# Tuning a minibinder against a DUF4397 protein

The starting design was a 67-residue minibinder with four helices, set against a DUF4397 domain-containing protein from Bacteroidota. All structures and binding effects described here were computed, not measured.

Target sequence: MKKIFIWAGLAGLLSLVGCTKADYLDIHASERPSLAAYVRFVNARASASPVHFWTFTNQVTTKPLATGEASAYLPTVYGNVQFNLTEGSGTSYKVSQQFGNSAAFTGSGGPNGPIPDYYHTVFAVRKNRSVGDSLILFYDNLATPPAGKAKLRFVNLSPDLGALSLTGGDVLLRDVPYGRAANSALSGETLSAYTLGPFVEVNAGTKTLNLSDAAGKPLLSAASVALQEGKIYTVFTQGSPLRLVSIVHN

Starting binder: SEKLFKELMKKVFKNPGKPGQESKVKNPKMLDKDPKKFEKELKKLYKKYPDDFDVSLNLIKVYLKLN

Backbone model:
């Protein structure tokens, strides 16, 4: 649609003119850029073997990720995407998992797919020796914490320990089931894209954290985790021996 | 609602938008300025254009903003 010339050439007079398209924001979205989701890959496997991640047949990691390591946020296809994982220099997929298909929303399989323009974390985990590896997708709400605060998410990636609690000071994250973040909500389904991993706001500072099982038995005591003001963290359990791993999102 | 959010995700993932397609959503910056007002406007647009990619995507975005 054509702009009315009157508003542009007569700025003082345009304050006197009624409805013209020249007074609007961009009249039409002339072209939508190609959309991406942003995905950070984390090797949360107990195995020592480093891994590469792939979208379909395209390797997206340039260096293998050792256990406990995370990639940068990488632009990926959104929605219906296949994530694949290889060990070392191998080309055979240890994991091949589809996200964003209809099965992901019916509770028959994995989590939702990556959302355009938004940030996500994919954890590679090992269910147990007999089941092999799995991928778990989280949405990352990276809105800046308020002054004096950090954001913290606790994820239970220990398949053999039952529900876990992470506590210390103002950190009170209780009874977190395997494969979930604290405070994730379920509506009769195993996972939901928007409820997979809310962060909680906590005071900035060094935390002394205790990890306990569902019976309240201490598993790790006095783990020191530094939470800087304005930073966003995921802390997850990993490995044998059991440890807490912290990653910074911003 | 969570049910609507899941329906919107299915729509966006099955029928992705195309580069160069004109958006039915004219004020996307309202997501940050007044997300509750934006939600009301988007719901009106959704009734009119239930299969529009940008309307569905912006409803997903406002849902994530408000929840």
């Amino acid at each position: 649609m054509k702009k009315i010339f009157i508003w542009a050439g007569l700025a003082g007079l345009l304050s006197l003119v009624g409805c013209t398209k020249a007074d609007y924001l961009d009249i039409h979205a002339s072209e939508r850029p190609s959309l991406a989701a942003y995905v950070r890959f984390v090797n949360a496997r107990a195995s020592a073997s480093p891994v590469h991640f792939w979208t379909f047949t395209n390797q997206v990691t340039t260096k293998p990720l050792a256990t406990g390591e995370a990639s940068a946020y990488l632009p990926t296809v959104y929605g219906n995407v296949q994530f694949n994982l290889t060990e070392g220099s191998g080309t055979s997929y240890k994991v091949s998992q589809q996200f964003g298909n209809s099965a992901a929303f019916t509770g028959s399989g994995g989590p939702n797919g990556p959302i355009p323009d938004y940030y996500h974390t994919v954890f590679a985990v090992r269910k147990n020796r007999s089941v092999g590896d799995s991928l778990i997708l989280f949405y990352d709400n990276l809105a800046t914490p308020p002054a004096g605060k950090a954001k913290l998410r606790f994820v239970n990636l220990s398949p053999d320990l039952g529900a876990l609690s992470l506590t210390g000071g103002d950190v009170l994250l209780r009874d977190v089931p395997y494969g979930r973040a604290a405070n994730s909500a379920l509506s009769g389904e195993t996972l939901s894209a928007y409820t997979l991993g809310p962060f909680v706001e906590v005071n900035a500072g060094t935390k002394t954290l205790n990890l306990s099982d569902a019976a309240g038995k201490p598993l790790l005591s006095a783990a020191s985790v530094a939470l800087q003001e304005g930073k966003i963290y995921t802390v997850f359990t990993q490995g044998s021996p059991l440890r807490l791993v912290s990653i910074v999102h911003n | 609602s969570e049910k609507l959010f899941k329906e919107l995700m299915k729509k966006v993932f099955k029928n992705p938008g195309k580069p160069g397609q004109e958006s039915k959503v004219k004020n996307p910056k309202m997501l940050d300025k007044d997300p509750k007002k934006f939600e009301k406007e988007l719901k009106k647009l959704y009734k009119k254009y239930p299969d529009d990619f940008d309307v569905s995507l912006n409803l997903i975005k406002v849902y994530l903003k408000l929840n």

On binder helix 1, Met9 and Phe13 lay against target loops around Phe105 and Ile115. The following binder loop reached target Tyr78 and Arg32. Helix 4 supplied nonpolar contacts through Phe53, Leu57 and Leu64, and salt bridges through Asp54 and Lys61. Each trial mutated the parent sequence, meaning the best binder so far.

## 1. Glu22→Pro/Leu31→Gln

As a result of Glu22→Pro/Leu31→Gln, predicted affinity fell. Binder Glu22 and Leu31 had only grazed target Ala29 and Tyr118, respectively, yet the variant could not be placed reliably. Such light contacts explain little, though proline may have restricted the loop's shape.

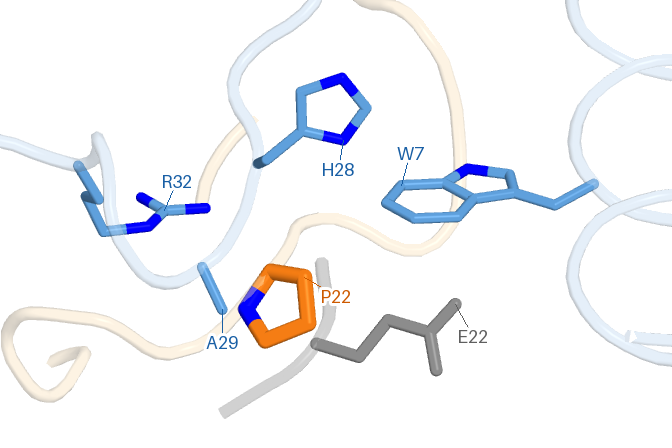
Glu22→Pro near target His28, Ala29 and Arg32, with the old side chain gray, the new one orange and target residues blue. Only one of the repeated predictions is pictured each time, with dashes for its possible hydrogen bonds; a bond that most other predictions lack is treated as absent in the text.

## 2. Lys61→Gln/Tyr63→Leu

The Lys61→Gln/Tyr63→Leu variant's modelled affinity was lower than the parent's. Binder Lys61 had rested on target Tyr118 and formed a salt bridge with target Asp117, while Tyr63 had no lasting contact. No dependable pose emerged, perhaps because neutral glutamine cannot complete the charge pair.

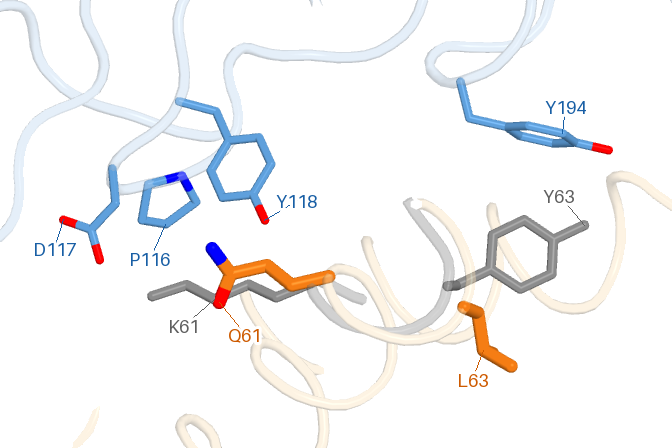
Lys61→Gln/Tyr63→Leu overlaid on the parent's pose, near target Asp117, Tyr118 and Tyr194.

## 3. Glu2→Gly/Asp54→Val/Leu64→Phe

With Glu2→Gly/Asp54→Val/Leu64→Phe, interaction was predicted to be strongly disfavoured, and the pose was uncertain. Valine removed the charge that had paired with target Arg32. Phenylalanine may also have crowded target Tyr118 and Tyr139, and glycine may have loosened binder helix 1.

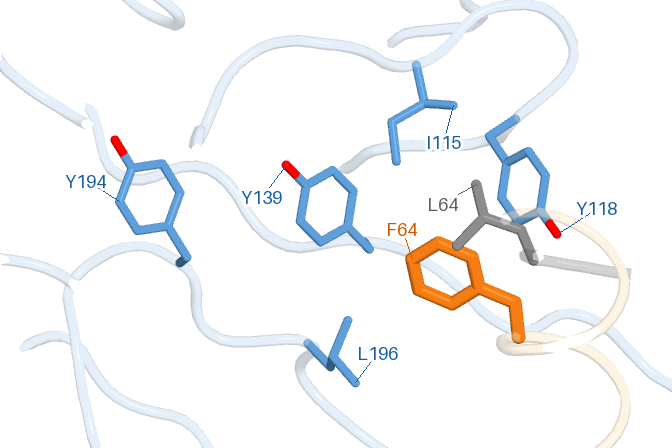
Leu64→Phe near target Tyr118, Tyr139 and Leu196.

## 4. Pro16→Ile/Pro19→Ala/Leu57→Val

With Pro16→Ile/Pro19→Ala/Leu57→Val on the binder, computed affinity decreased sharply. Binder Pro16 had sat against target Tyr78, and Leu57 against target Pro116. The variant had no clear placement; losing two prolines may have slackened the loop, and valine has less reach than leucine.

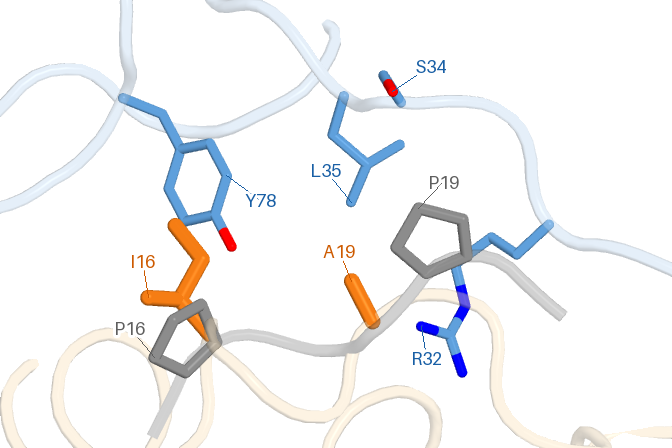
Pro16→Ile/Pro19→Ala overlaid on the parent's pose, near target Arg32, Ser34 and Tyr78.

## 5. Glu2→Phe/Lys24→Met

Benchmarked against the parent sequence, Glu2→Phe/Lys24→Met ranked far higher for predicted binding. Binder Glu2 had merely brushed target Ser192, whereas Phe2 nestled against target Phe105, Leu186, Glu189 and Leu191. The pose shifted: binder Phe5 gained target Phe105, Lys6 and Met9 gained target Ala104, and Phe13 left target Pro114.

An aromatic ring plausibly suited this largely nonpolar patch better than a carboxylate. Binder position 24 had no steady contact before or after, making Phe2 the likelier contributor, although neither mutation was tested alone. Both were carried forward.

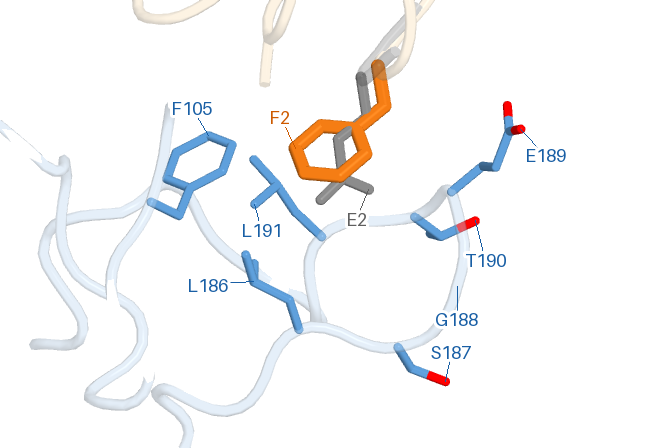
Glu2→Phe near target Phe105, Leu186, Glu189 and Leu191.

## 6. Leu57→Pro/Asn67→Glu

As a result of Leu57→Pro/Asn67→Glu, much predicted affinity was lost. Binder Leu57 had met target Pro116, while Asn67 had no regular partner. Proline lacks the backbone NH that helical hydrogen bonding needs, so a distorted helix 4 could explain the unresolved pose.

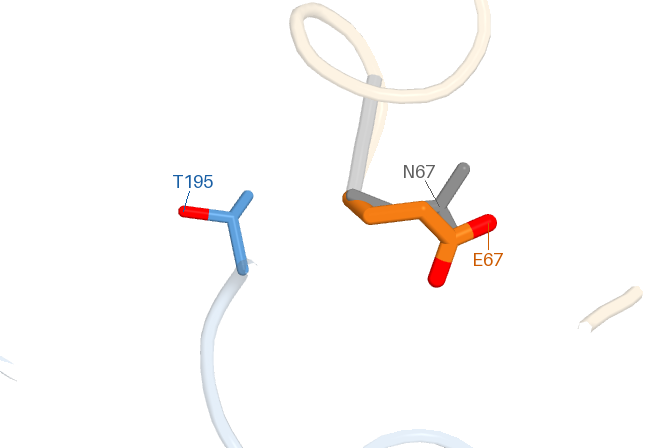
Asn67→Glu overlaid on the parent's pose, near target Thr195.

## 7. Lys6→Leu/Met24→Thr/Tyr63→Ile

The Lys6→Leu/Met24→Thr/Tyr63→Ile variant's computed affinity was far below the parent's, with no trustworthy pose. Of the three binder residues, only Lys6 had made substantial contact, with target Ala104 and Phe105. Its flexible hydrocarbon stem may have fitted where branched leucine could not.

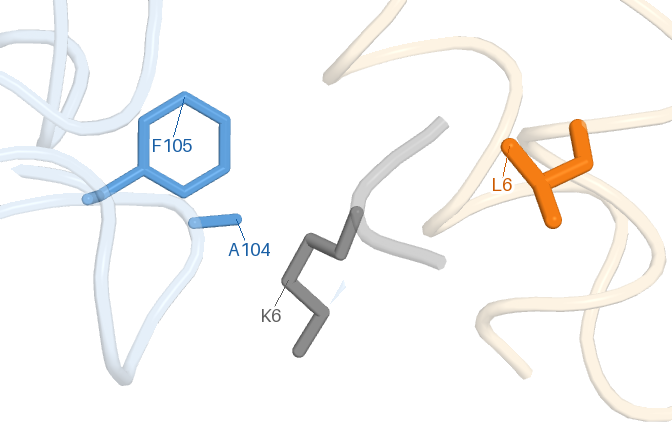
Lys6→Leu overlaid on the parent's pose, near target Ala104 and Phe105.

## 8. Pro19→Phe/Glu22→Leu/Leu64→Tyr

With Pro19→Phe/Glu22→Leu/Leu64→Tyr, binding was expected to be heavily disfavoured. Binder Pro19 had leaned on target Ser34, and Leu64 on target Tyr118 and Tyr139. Aromatic rings may have been too bulky at either site, but the variant's placement was too uncertain to tell.

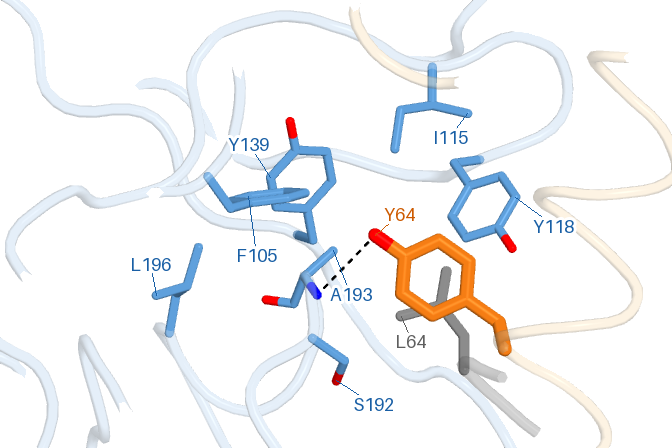
Leu64→Tyr near target Ile115, Tyr118 and Tyr139.

## 9. Lys10→His/Phe13→Val

With Lys10→His/Phe13→Val on the binder, predicted affinity decreased greatly. Binder Phe13 had covered target Gly79, Gly100, Asn112, Gly113 and Ile115, with a backbone hydrogen bond to target Asn80; valine kept only Gly79. Glycines leave backbone exposed, probably suiting a broad, flat ring. Histidine also lost lysine's contacts with target Ala103 and Ala104, and other helix 1 contacts went as the pose moved.

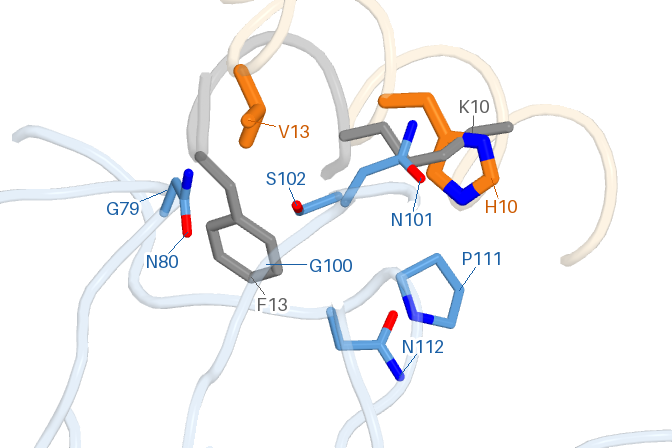
Lys10→His/Phe13→Val near target Gly79, Asn80, Gly100 and Asn112.

## 10. Glu22→Trp/Val25→Tyr/Tyr63→Ile

Against the parent sequence, Glu22→Trp/Val25→Tyr/Tyr63→Ile ranked far lower for modelled binding. Binder Ile63 settled on target Leu191, but Trp22 found no steady partner and Tyr25 only skimmed target Ile27. The pose shifted and binder Phe2, Phe5 and Lys6 lost contacts, which may have outweighed the new packing.

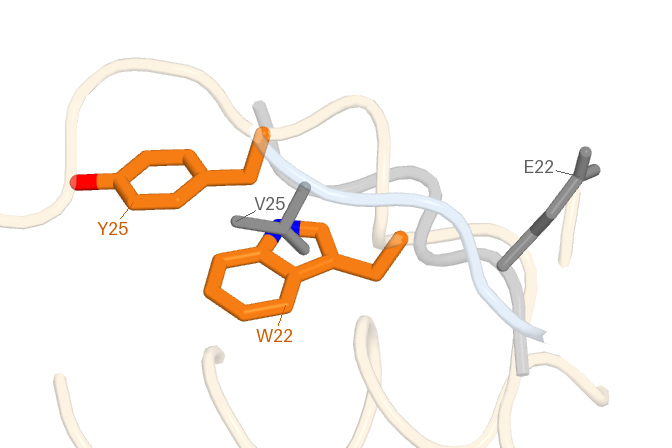
Glu22→Trp/Val25→Tyr, with the old binder overlaid on the new pose and no target residue near enough to draw.

## 11. Phe13→Lys/Pro16→Phe/Glu22→Lys

With Phe13→Lys/Pro16→Phe/Glu22→Lys, interaction was predicted to be strongly disfavoured, and no convincing pose was found. A charged chain replaced the ring lying over the target's glycines, probably a poor exchange. Replacing binder Pro16 may also have disturbed packing against target Tyr78.

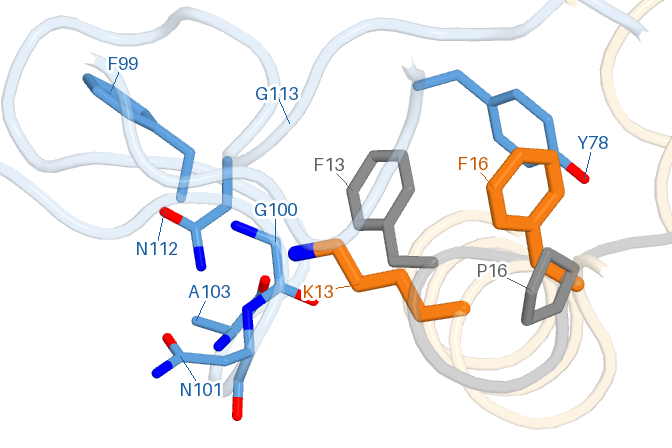
Phe13→Lys/Pro16→Phe overlaid on the parent's pose, near target Tyr78, Gly100 and Gly113.

## 12. Leu31→Met/Asp54→Arg

The Leu31→Met/Asp54→Arg variant's computed affinity was lower than the parent's. Binder position 54 traded its salt bridge with target Arg32 for glancing contacts, and Met31 made no steady contact. The binder shifted, losing backbone hydrogen bonds from its Lys18 and Gly20 to that same target arginine, consistent with repulsion between positive charges.

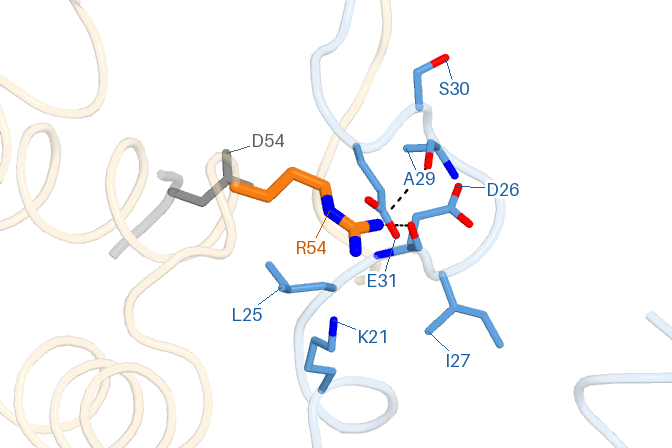
Asp54→Arg near target Leu25, Asp26, Ala29 and Ser30.

## 13. Phe2→Trp/Leu31→Phe/Leu57→Phe

With Phe2→Trp/Leu31→Phe/Leu57→Phe, modelled interaction was much less favourable, and the pose was ill defined. Every mutation added bulk. Tryptophan may have overfilled the patch at target Phe105 and Leu186, or binder Phe57 may have crowded target Pro116.

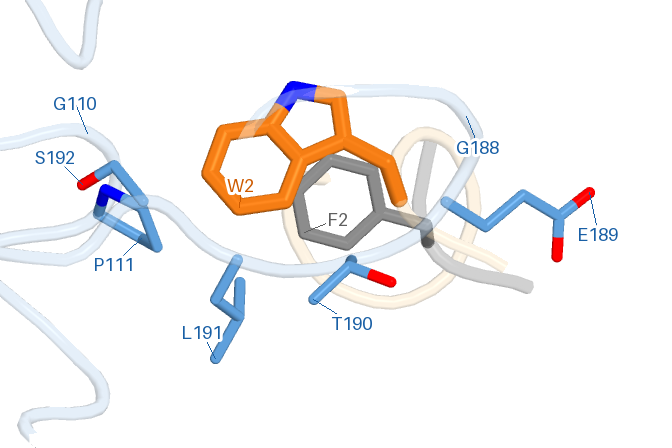
Phe2→Trp near target Pro111, Glu189 and Leu191.

## 14. Phe53→Leu/Leu57→Met

With Phe53→Leu/Leu57→Met on the binder, predicted affinity dropped steeply. Binder Phe53 had lain against target Leu35 and Tyr78, and Leu57 against target Pro116. Both replacements were hydrophobic, yet no reliable pose remained, suggesting that shape mattered at one or both sites.

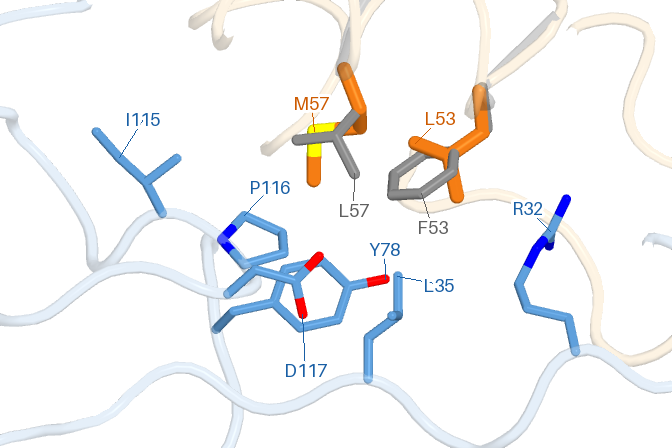
Phe53→Leu/Leu57→Met overlaid on the parent's pose, near target Leu35, Tyr78 and Pro116.

## 15. Lys3→Glu/Glu41→Ser/Asn67→Tyr

Benchmarked against the parent sequence, Lys3→Glu/Glu41→Ser/Asn67→Tyr ranked higher for predicted binding. Binder Tyr67 newly brushed target Thr190 and Ala193, position 3 gave up a faint contact with target Glu189, and position 41 still had no steady partner. These small changes do not clearly explain the gain. All three mutations were carried forward.

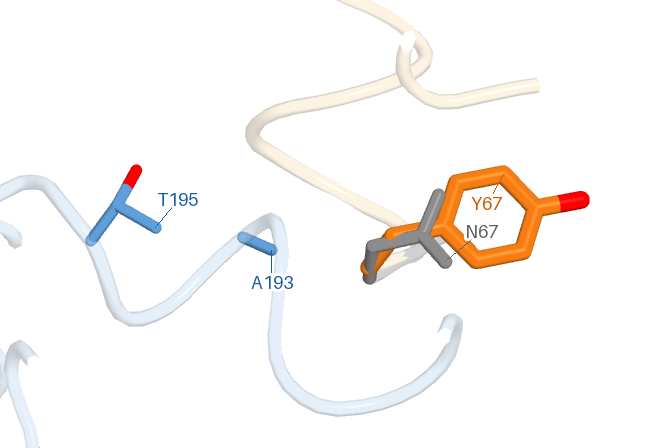
Asn67→Tyr near target Ala193 and Thr195.

## 16. Phe53→Asn/Ile60→Met

As a result of Phe53→Asn/Ile60→Met, computed affinity fell sharply. Binder Phe53 had pressed against target Arg32, Leu35 and Tyr78, whereas small, polar asparagine scarcely reached Arg32. Binder Gly17 and Lys18 lost backbone hydrogen bonds to the target, and Phe2 left target Leu186. New packing by binder Met60 on target Ile115, and Met9 on target Phe105, apparently could not compensate.

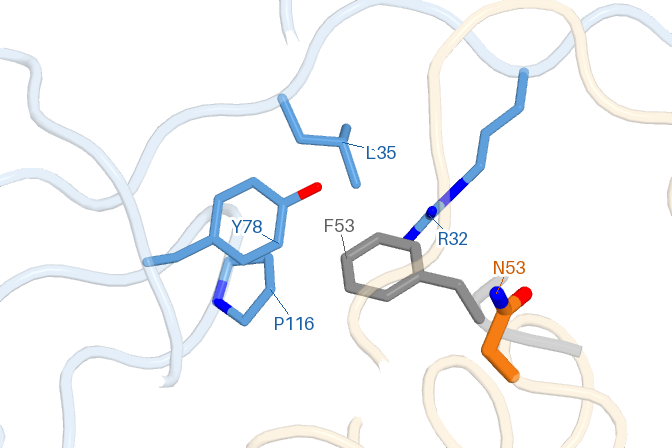
Phe53→Asn near target Arg32, Leu35 and Tyr78.

## The resulting design

The best design came from trial 15. It carried Glu2→Phe/Lys3→Glu/Lys24→Met/Glu41→Ser/Asn67→Tyr and ranked far above the start for predicted binding, with a confidently modelled interface.

Final binder: SFELFKELMKKVFKNPGKPGQESMVKNPKMLDKDPKKFEKSLKKLYKKYPDDFDVSLNLIKVYLKLY

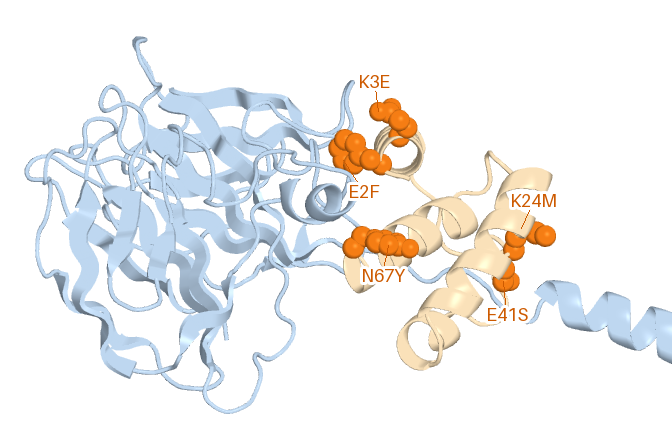
The whole final complex, with the target pale blue, the binder pale orange and side chains differing from the start as orange spheres.

## What this target wants

On binder helix 1, the predictions favoured phenylalanine at position 2, against target Phe105 and Leu186, and at position 13, over the target's glycine-rich surface. Between them, binder Phe5, Lys6, Met9 and Lys10 packed around target Ala104 and Phe105. In the following loop, the favoured arrangement kept binder Pro16 and Pro19, with backbone hydrogen bonds to target Ser30, Arg32 and Tyr78.

On helix 4, the predictions favoured an aromatic ring at 53, leucines at 57 and 64, an acid at 54 facing target Arg32, and a base at 61 facing target Asp117. They argued against removing those charges, shrinking binder Phe13 or Phe53, putting proline within a helix, or enlarging side chains that already packed well. Because every trial combined mutations, these preferences for individual positions remain inferences.